Biochemist: The site on this bacterial putative pterin-4-alpha-carbinolamine dehydratase mixes acids, bases and methionines across helices and loops. How does a nanobody cover the greasy parts without stranding a charge?

The target: MHDLLNENETKELLNTLSKKWSISDKFLVSNYKFKSFQNAINFINEVGKTCEDMNHHPKWTNTYDMIEIELYTHDKNGLTKKDFALAKRMDEVFKDLS

The starting nanobody, numbered sequentially rather than by an antibody scheme: QVQLVESGGGLVQAGGSLRLSCAASGFTISKRETGWYRQAPGKEREFVAAIIGAVDFAYYADSVKGRFTISRDNAKNTVYLQMNSLKPEDTAVYYCAVEIHISRSSGSSKIYWGQGTQVTVSS

Folding the sequences together gives this model.
Amino acid sequence: MHDLLNENETKELLNTLSKKWSISDKFLVSNYKFKSFQNAINFINEVGKTCEDMNHHPKWTNTYDMIEIELYTHDKNGLTKKDFALAKRMDEVFKDLS
Amino acid sequence: QVQLVESGGGLVQAGGSLRLSCAASGFTISKRETGWYRQAPGKEREFVAAIIGAVDFAYYADSVKGRFTISRDNAKNTVYLQMNSLKPEDTAVYYCAVEIHISRSSGSSKIYWGQGTQVTVSS
């Protein structure tokens, strides 16, 4: 139900996200800084529910109060609407925890 | 058994409006990605609109942005396509579709299709 995004679609969708997001080496990437390690864990748990519902999962690394995010659709070998939909959800969860 | 049943198609004059419905059974639409495709005679089936239910994220083909709106009623297990400012080039069979995960271990999914509903826009 979703194909690879072209360059114009990617730019439009990127503009709908917080300024933390960018395209790096074909990946949609960001990082978040939290008030505490526990808030970082809470973020992972809350976003994790959405990942399971969407069957779409990030590569992410947690270091203390920081989480680095990398989004990509491997079976399509590129970025899709799912990557941006999950990124938008991550922005929402981060805002709620801030 | 997954089933999708479209309704609401018909004949309408250019500039008019139609609302398509897709009643789903055998699964719950609330967390699924559901959408609409269309196929005009002699053309390939093309994407129209979809909504990623888990995050309430809607997206559209460029040709319909600003004119068509996808929505859902989770209590009725039904997906809608509101089509405004219709043009003759919108004439097609409209298909409802859903993506359902078929294996948790592999992450595989399958797209299920409705039988379609005809929309004809006259000038």
């Amino acid at each position: 139900m979703h194909d690879l995004l072209n360059e114009n679609e990617t730019k439009e969708l990127l503009n709908t996200l917080s300024k933390k997001w960018s395209i790096s080496d074909k990946f949609l990437v960001s990082n978040y800084k939290f008030k505490s390690f526990q808030n970082a864990i809470n973020f992972i748990n809350e976003v994790g529910k959405t990942c399971e519902d969407m069957n779409h999962h990030p590569k992410w690394t947690n270091t203390y109060d920081m989480i680095e995010i990398e989004l990509y659709t491997h079976d399509k070998n590129g970025l899709t609407k799912k990557d941006f939909a999950l990124a938008k959800r991550m922005d929402e969860v981060f805002k709620d925890l801030s | 058994q997954v089933q999708l049943v479209e309704s609401g198609g018909g004949l309408v004059q250019a500039g008019g409006s139609l609302r398509l419905s897709c009643a789903a059974s055998g699964f719950t639409i609330s967390k699924r990605e559901t959408g609409w495709y269309r196929q005009a005679p002699g053309k390939e089936r093309e994407f129209v609109a979809a909504i990623i239910g888990a995050v309430d994220f809607a997206y559209y083909a460029d040709s319909v942005k600003g004119r068509f709106t996808i929505s859902r009623d989770n209590a009725k297990n039904t997906v809608y396509l509101q089509m405004n400012s219709l043009k003759p080039e919108d004439t097609a069979v409209y298909y409802c579709a859903v993506e359902i995960h078929i294996s948790r271990s592999s992450g595989s999914s399958k797209i299920y299709w409705g039988q379609g509903t005809q929309v004809t826009v006259s000038s």

Structural biologist: Every structure and outcome here is computed, with nothing measured in a lab. Each round changes the incumbent, the best nanobody so far.

Biochemist: Does Phe57Leu+Val98Trp cost us any binding?

Structural biologist: Yes, the predicted loss is large. In the starting nanobody, Phe57 of CDR2 rests on target Ala85, while Val98 of CDR3 grazes target Met1. The variant has no reliable pose, so I can't tell whether the lost ring or the added bulk is responsible.

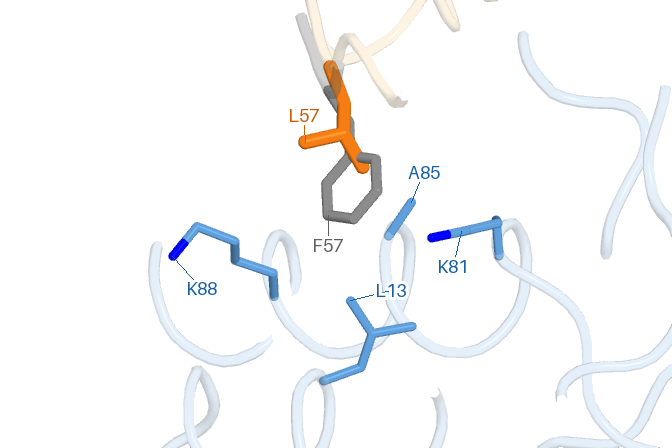
Phe57Leu near target Leu13, Lys81, Ala85 and Lys88, with the old side chain gray, the new one orange and target residues blue. Dashes in these pictures mark polar contacts in a single prediction; only those that persist from model to model count as bonds in the text.

Biochemist: Does Phe57Tyr make the nanobody less effective?

Structural biologist: No, it is predicted to be about equally effective. The ring stays on target Ala85 and also reaches Lys88. There seems to be room for a hydroxyl but no reward, so Phe57 stays.

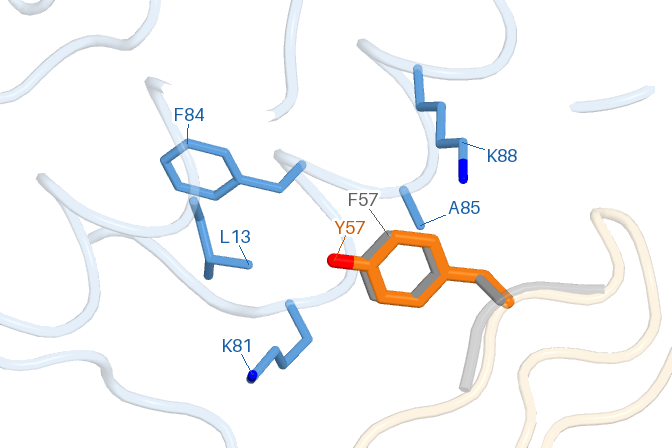
Phe57Tyr beside target Lys81, Ala85 and Lys88.

Biochemist: Is Tyr59Arg worse than the incumbent?

Structural biologist: Yes, far worse in the prediction. Tyr59, in CDR2, hydrogen-bonds to the target's Met1 backbone and lies against its Lys81. Arginine yields no dependable complex, perhaps because it replaces a flat ring with a positive charge beside that lysine.

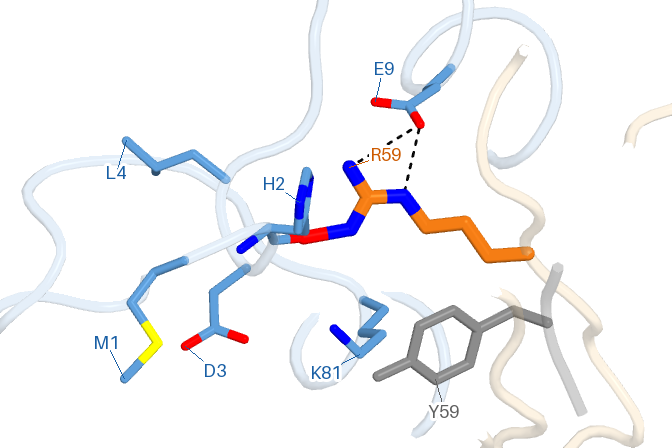
Tyr59Arg near target Met1, His2 and Lys81.

Biochemist: Does Ile52Leu+Tyr59Arg cost us binding?

Structural biologist: Yes, a large loss is predicted, again without a trustworthy pose. Ile52, in CDR2, sits against target Met54 and Lys82. Since Tyr59Arg does such damage alone, we learn little about the leucine.

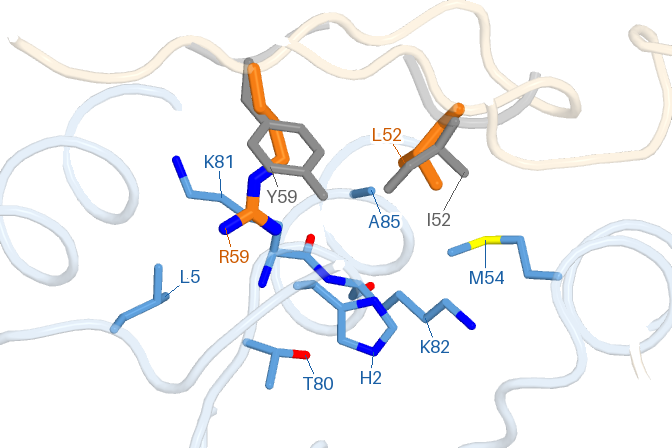
Ile52Leu+Tyr59Arg laid onto the earlier design's pose, near target His2, Met54, Lys81 and Lys82.

Biochemist: Does Glu33Asp+Gly107Arg leave it less effective?

Structural biologist: No, it is predicted to be more effective, and becomes the incumbent. In CDR1, Glu33 lies on target Met1 and hydrogen-bonds to His2. The shorter aspartate keeps that bond, settles against His2 and takes over the salt bridge to target Lys82 from the nanobody's Glu99. In CDR3, Gly107 has a backbone hydrogen bond to target Asn55, whereas the arginine only brushes Asn55 and His57. The changes come together, so neither gets sole credit.

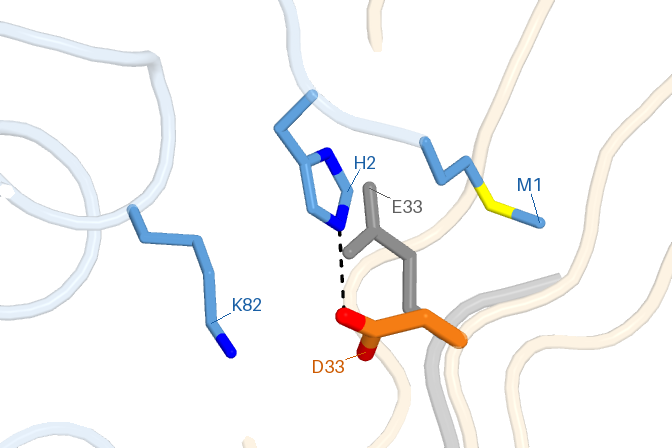
Glu33Asp with target Met1, His2 and Lys82.

Biochemist: Is His101Arg worse than that incumbent?

Structural biologist: No, it is predicted to be better, and we carry it forward. His101, in CDR3, touches and hydrogen-bonds to target Asn55. Arginine gives up the bond but keeps the contact, and forms a salt bridge with target Glu52, replacing the nanobody's Arg104 as its partner. A long, positive side chain probably serves that acid better from here.

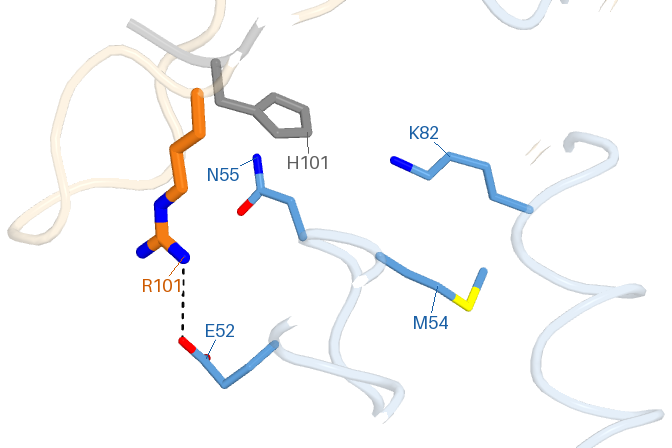
His101Arg with target Glu52 and Asn55.

Biochemist: Do we lose anything with Ile52Leu+Val98Ala?

Structural biologist: Yes, predicted binding falls sharply. Ile52 now nestles among target His2, Met54, Lys81 and Lys82, and leucine retains only Lys82. Position 98 hardly reaches target Met1 either way. I suspect isoleucine's branching fits this hollow better, though the alanine could also unsettle the nanobody.

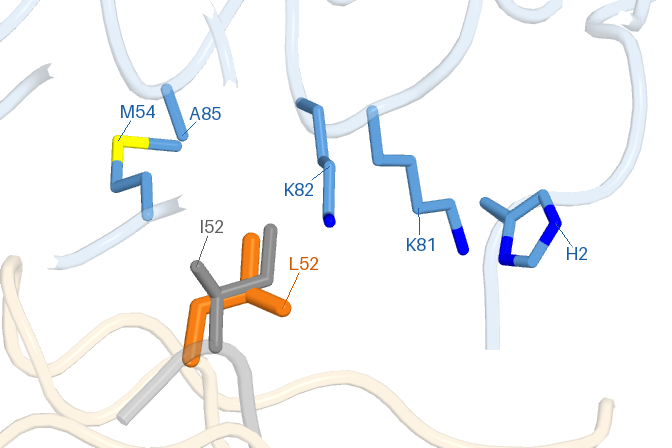
Ile52Leu among target His2, Met54, Lys81 and Lys82.

Biochemist: Does Arg104Tyr make it less effective?

Structural biologist: No, the prediction is about level. Neither side chain holds a lasting target contact from this CDR3 position, which fits with Arg101 now serving target Glu52. The incumbent keeps Arg104.

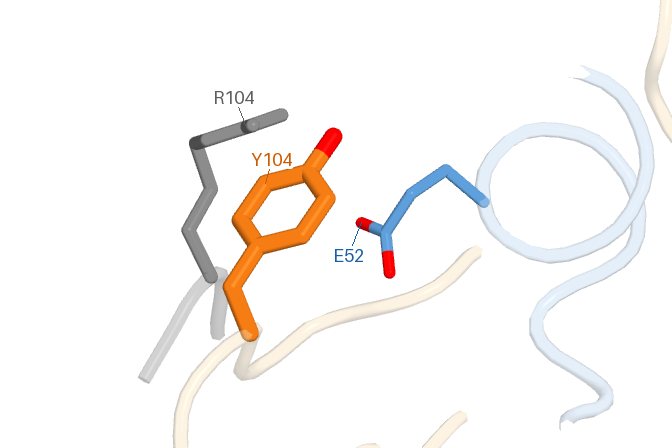
Arg104Tyr and target Glu52.

Biochemist: Is Asp33Ser worse than the incumbent?

Structural biologist: Yes, the computed result is far worse. Serine still hydrogen-bonds to target His2, but loses the packing against it and the salt bridge to Lys82. A hydrogen bond alone apparently can't replace the carboxylate.

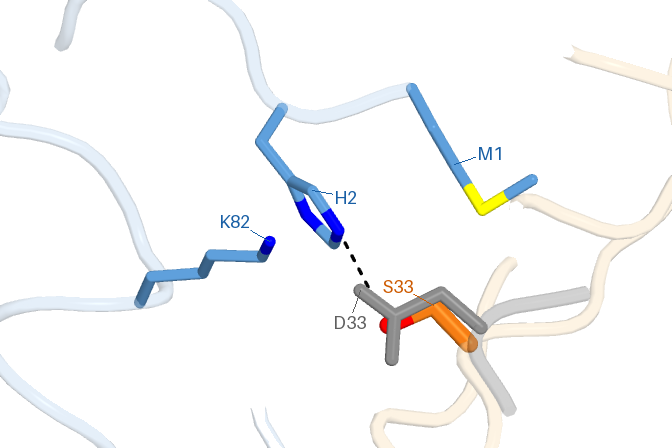
Asp33Ser with target Met1, His2 and Lys82.

Biochemist: Does Ala54Arg cost us binding?

Structural biologist: Yes, a great deal in the prediction. Ala54, in CDR2, lies against target Asp53 and Met54. Arginine might seem a natural partner for that acid, yet no convincing pose emerges. The space probably suits only something small.

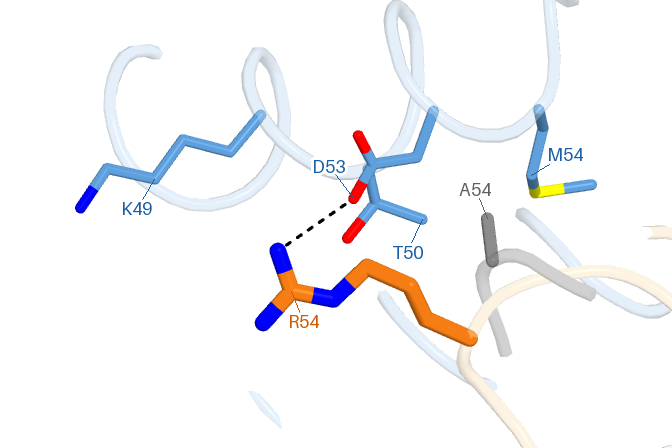
Ala54Arg near target Thr50, Asp53 and Met54.

Biochemist: Does Arg101Trp render it less effective?

Structural biologist: Yes, it is predicted to be less effective. Tryptophan still covers target Asn55 but cannot form the salt bridge to Glu52. The nanobody's Arg104 resumes that pairing without making up the loss. As with histidine, a ring seems to offer less here than a long cation.

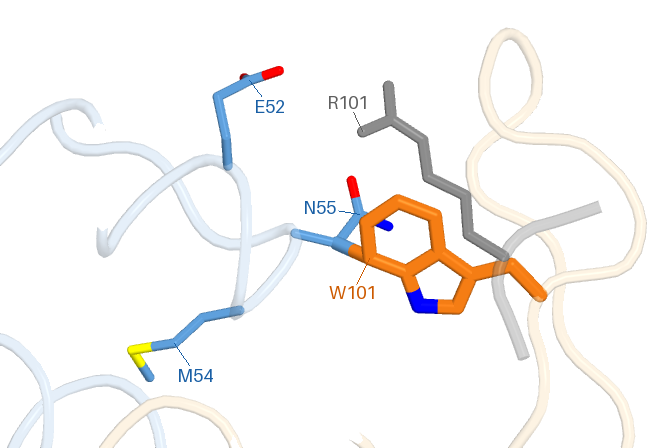
Arg101Trp with target Glu52 and Asn55.

Biochemist: Is Lys31Arg worse than the incumbent?

Structural biologist: Yes, it is predicted to be worse. At this CDR1 position both side chains lie against target Asp53 and form a salt bridge with it, so the contacts don't explain the difference.

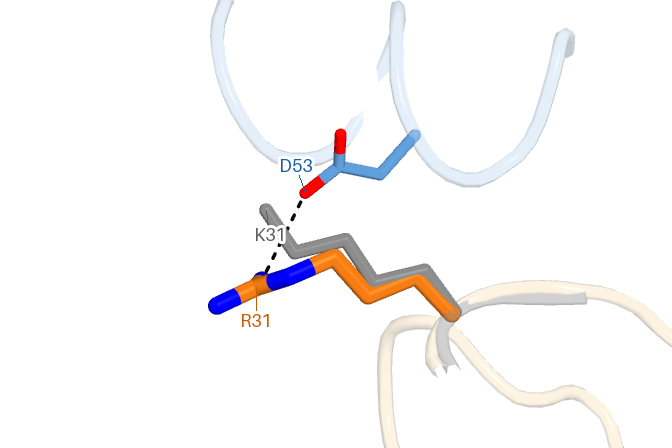
Lys31Arg with target Asp53.

Biochemist: Is there a price for Thr34Phe?

Structural biologist: No, predicted binding improves, making this the incumbent. Either residue at this CDR1 position only skims target Met1. Elsewhere, the nanobody's Arg101 gains a hydrogen bond to target Asn55, while its Glu99 loses one to the Met1 backbone. Direct contact doesn't account for the gain; the ring may instead brace the nanobody's loops.

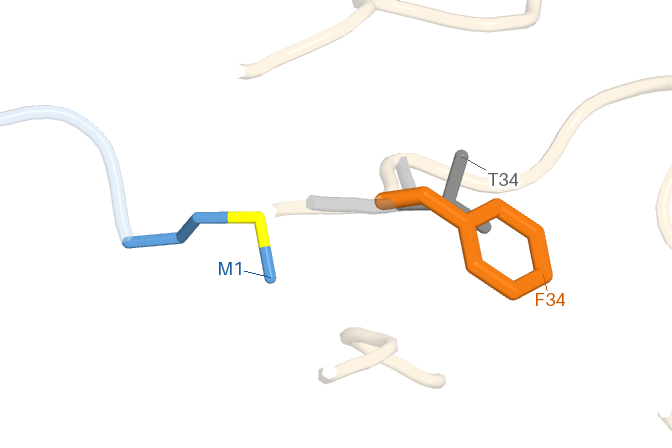
Thr34Phe and target Met1.

Biochemist: Does Tyr59Ser make it less effective?

Structural biologist: Yes, far less, as modelled. Tyr59 now spans target His2 and Lys81, hydrogen-bonding to the histidine. Serine touches and hydrogen-bonds to Lys81 but loses His2, and the nanobody's Phe57 slips off Lys81. The ring probably supplies both reach and support for its neighbour.

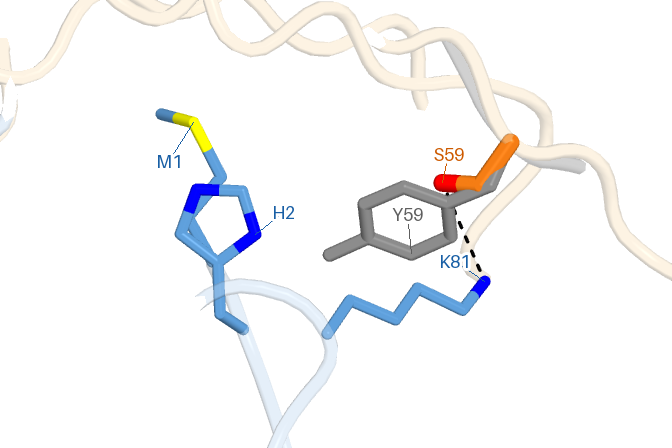
Tyr59Ser with target Met1, His2 and Lys81.

Biochemist: Is Asp33Asn worse than the incumbent?

Structural biologist: Yes, it is predicted to be far worse. By now Asp33 shows no salt bridge to target Lys82, but still touches and hydrogen-bonds to His2. Asparagine loses both contacts and merely grazes target Met54 and Lys82. Its shape is nearly the same, which suggests the charge or the paired acceptor oxygens matter.

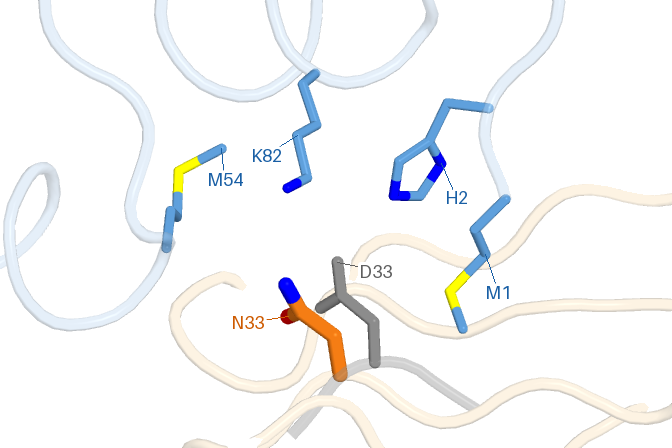
Asp33Asn near target His2, Met54 and Lys82.

Biochemist: Does Gly35Leu cost us anything?

Structural biologist: Yes, predicted binding drops. Gly35, in CDR1, scarcely meets target Met1, whereas leucine presses against it. The added contact doesn't explain a loss, though a bulky group might crowd the target's N-terminus.

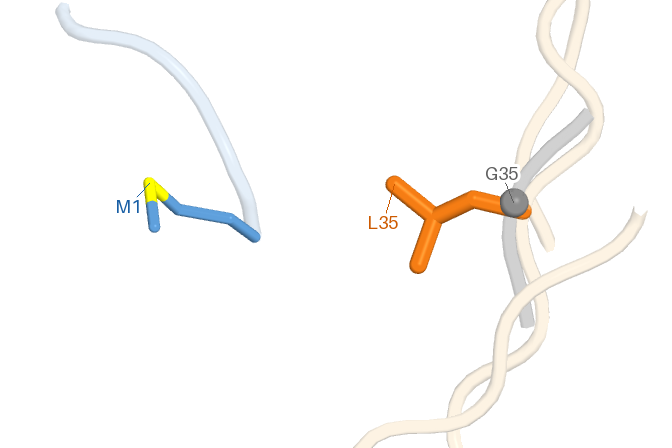
Gly35Leu with target Met1.

Biochemist: Does Phe57Met+Tyr59Ile leave it less effective?

Structural biologist: Yes, far less effective in the prediction. Methionine keeps target Ala85 but loses Lys81, while isoleucine keeps Lys81 but loses His2, hydrogen bond included. Hydrophobic bulk seems a poor substitute for these rings, although I can't divide the blame.

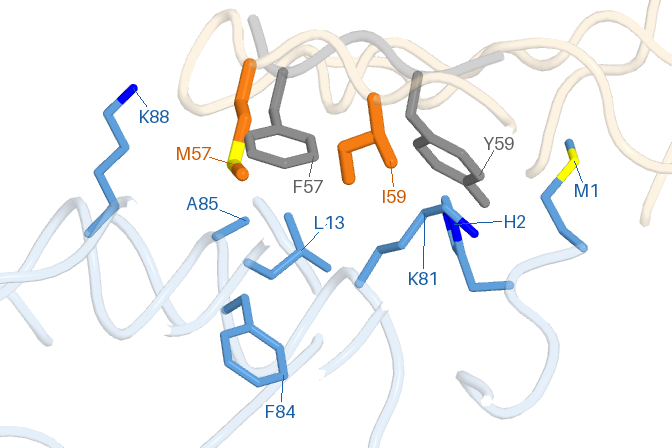
Phe57Met+Tyr59Ile near target His2, Lys81 and Ala85.

Biochemist: Which design comes out best overall?

Structural biologist: The one carrying Glu33Asp+Thr34Phe+His101Arg+Gly107Arg. It is predicted to bind far better than the start, with a confidently modelled interface.

Its sequence: QVQLVESGGGLVQAGGSLRLSCAASGFTISKRDFGWYRQAPGKEREFVAAIIGAVDFAYYADSVKGRFTISRDNAKNTVYLQMNSLKPEDTAVYYCAVEIRISRSSRSSKIYWGQGTQVTVSS

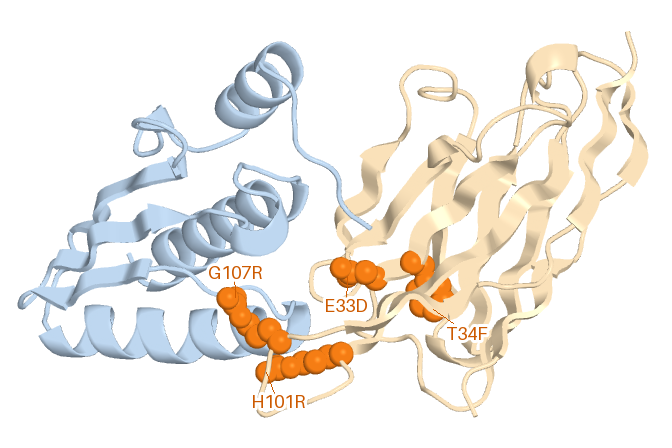
The whole final complex, with the target pale blue, the nanobody pale orange and side chains that differ from the start as orange spheres.

Biochemist: So what does this target want from a binder?

Structural biologist: The predictions favor a short acid at nanobody position 33 and tyrosine at 59, both holding target His2. The target's Met1 is met by framework Tyr37 and by Glu99 and Ile111 of CDR3. Along its helices, they favor a close-fitting CDR2: Ile52 among Met54, Lys81 and Lys82, a small Ala54, Val55 against Met54 and Arg89, and phenylalanine or tyrosine at 57 over Ala85. The evidence for Ile52, and for needing a ring at 57, comes from paired changes.

For the target's acids, they favor lysine at 31 facing Asp53 and arginine at 101 reaching Glu52 and Asn55. Phe34 seems to help indirectly, and Arg107 lies along target Asn55 and His57, though its own contribution is unresolved. They argue against neutralizing position 33, removing the ring at 59, or adding bulk at 35 or 54, even where that promises another contact.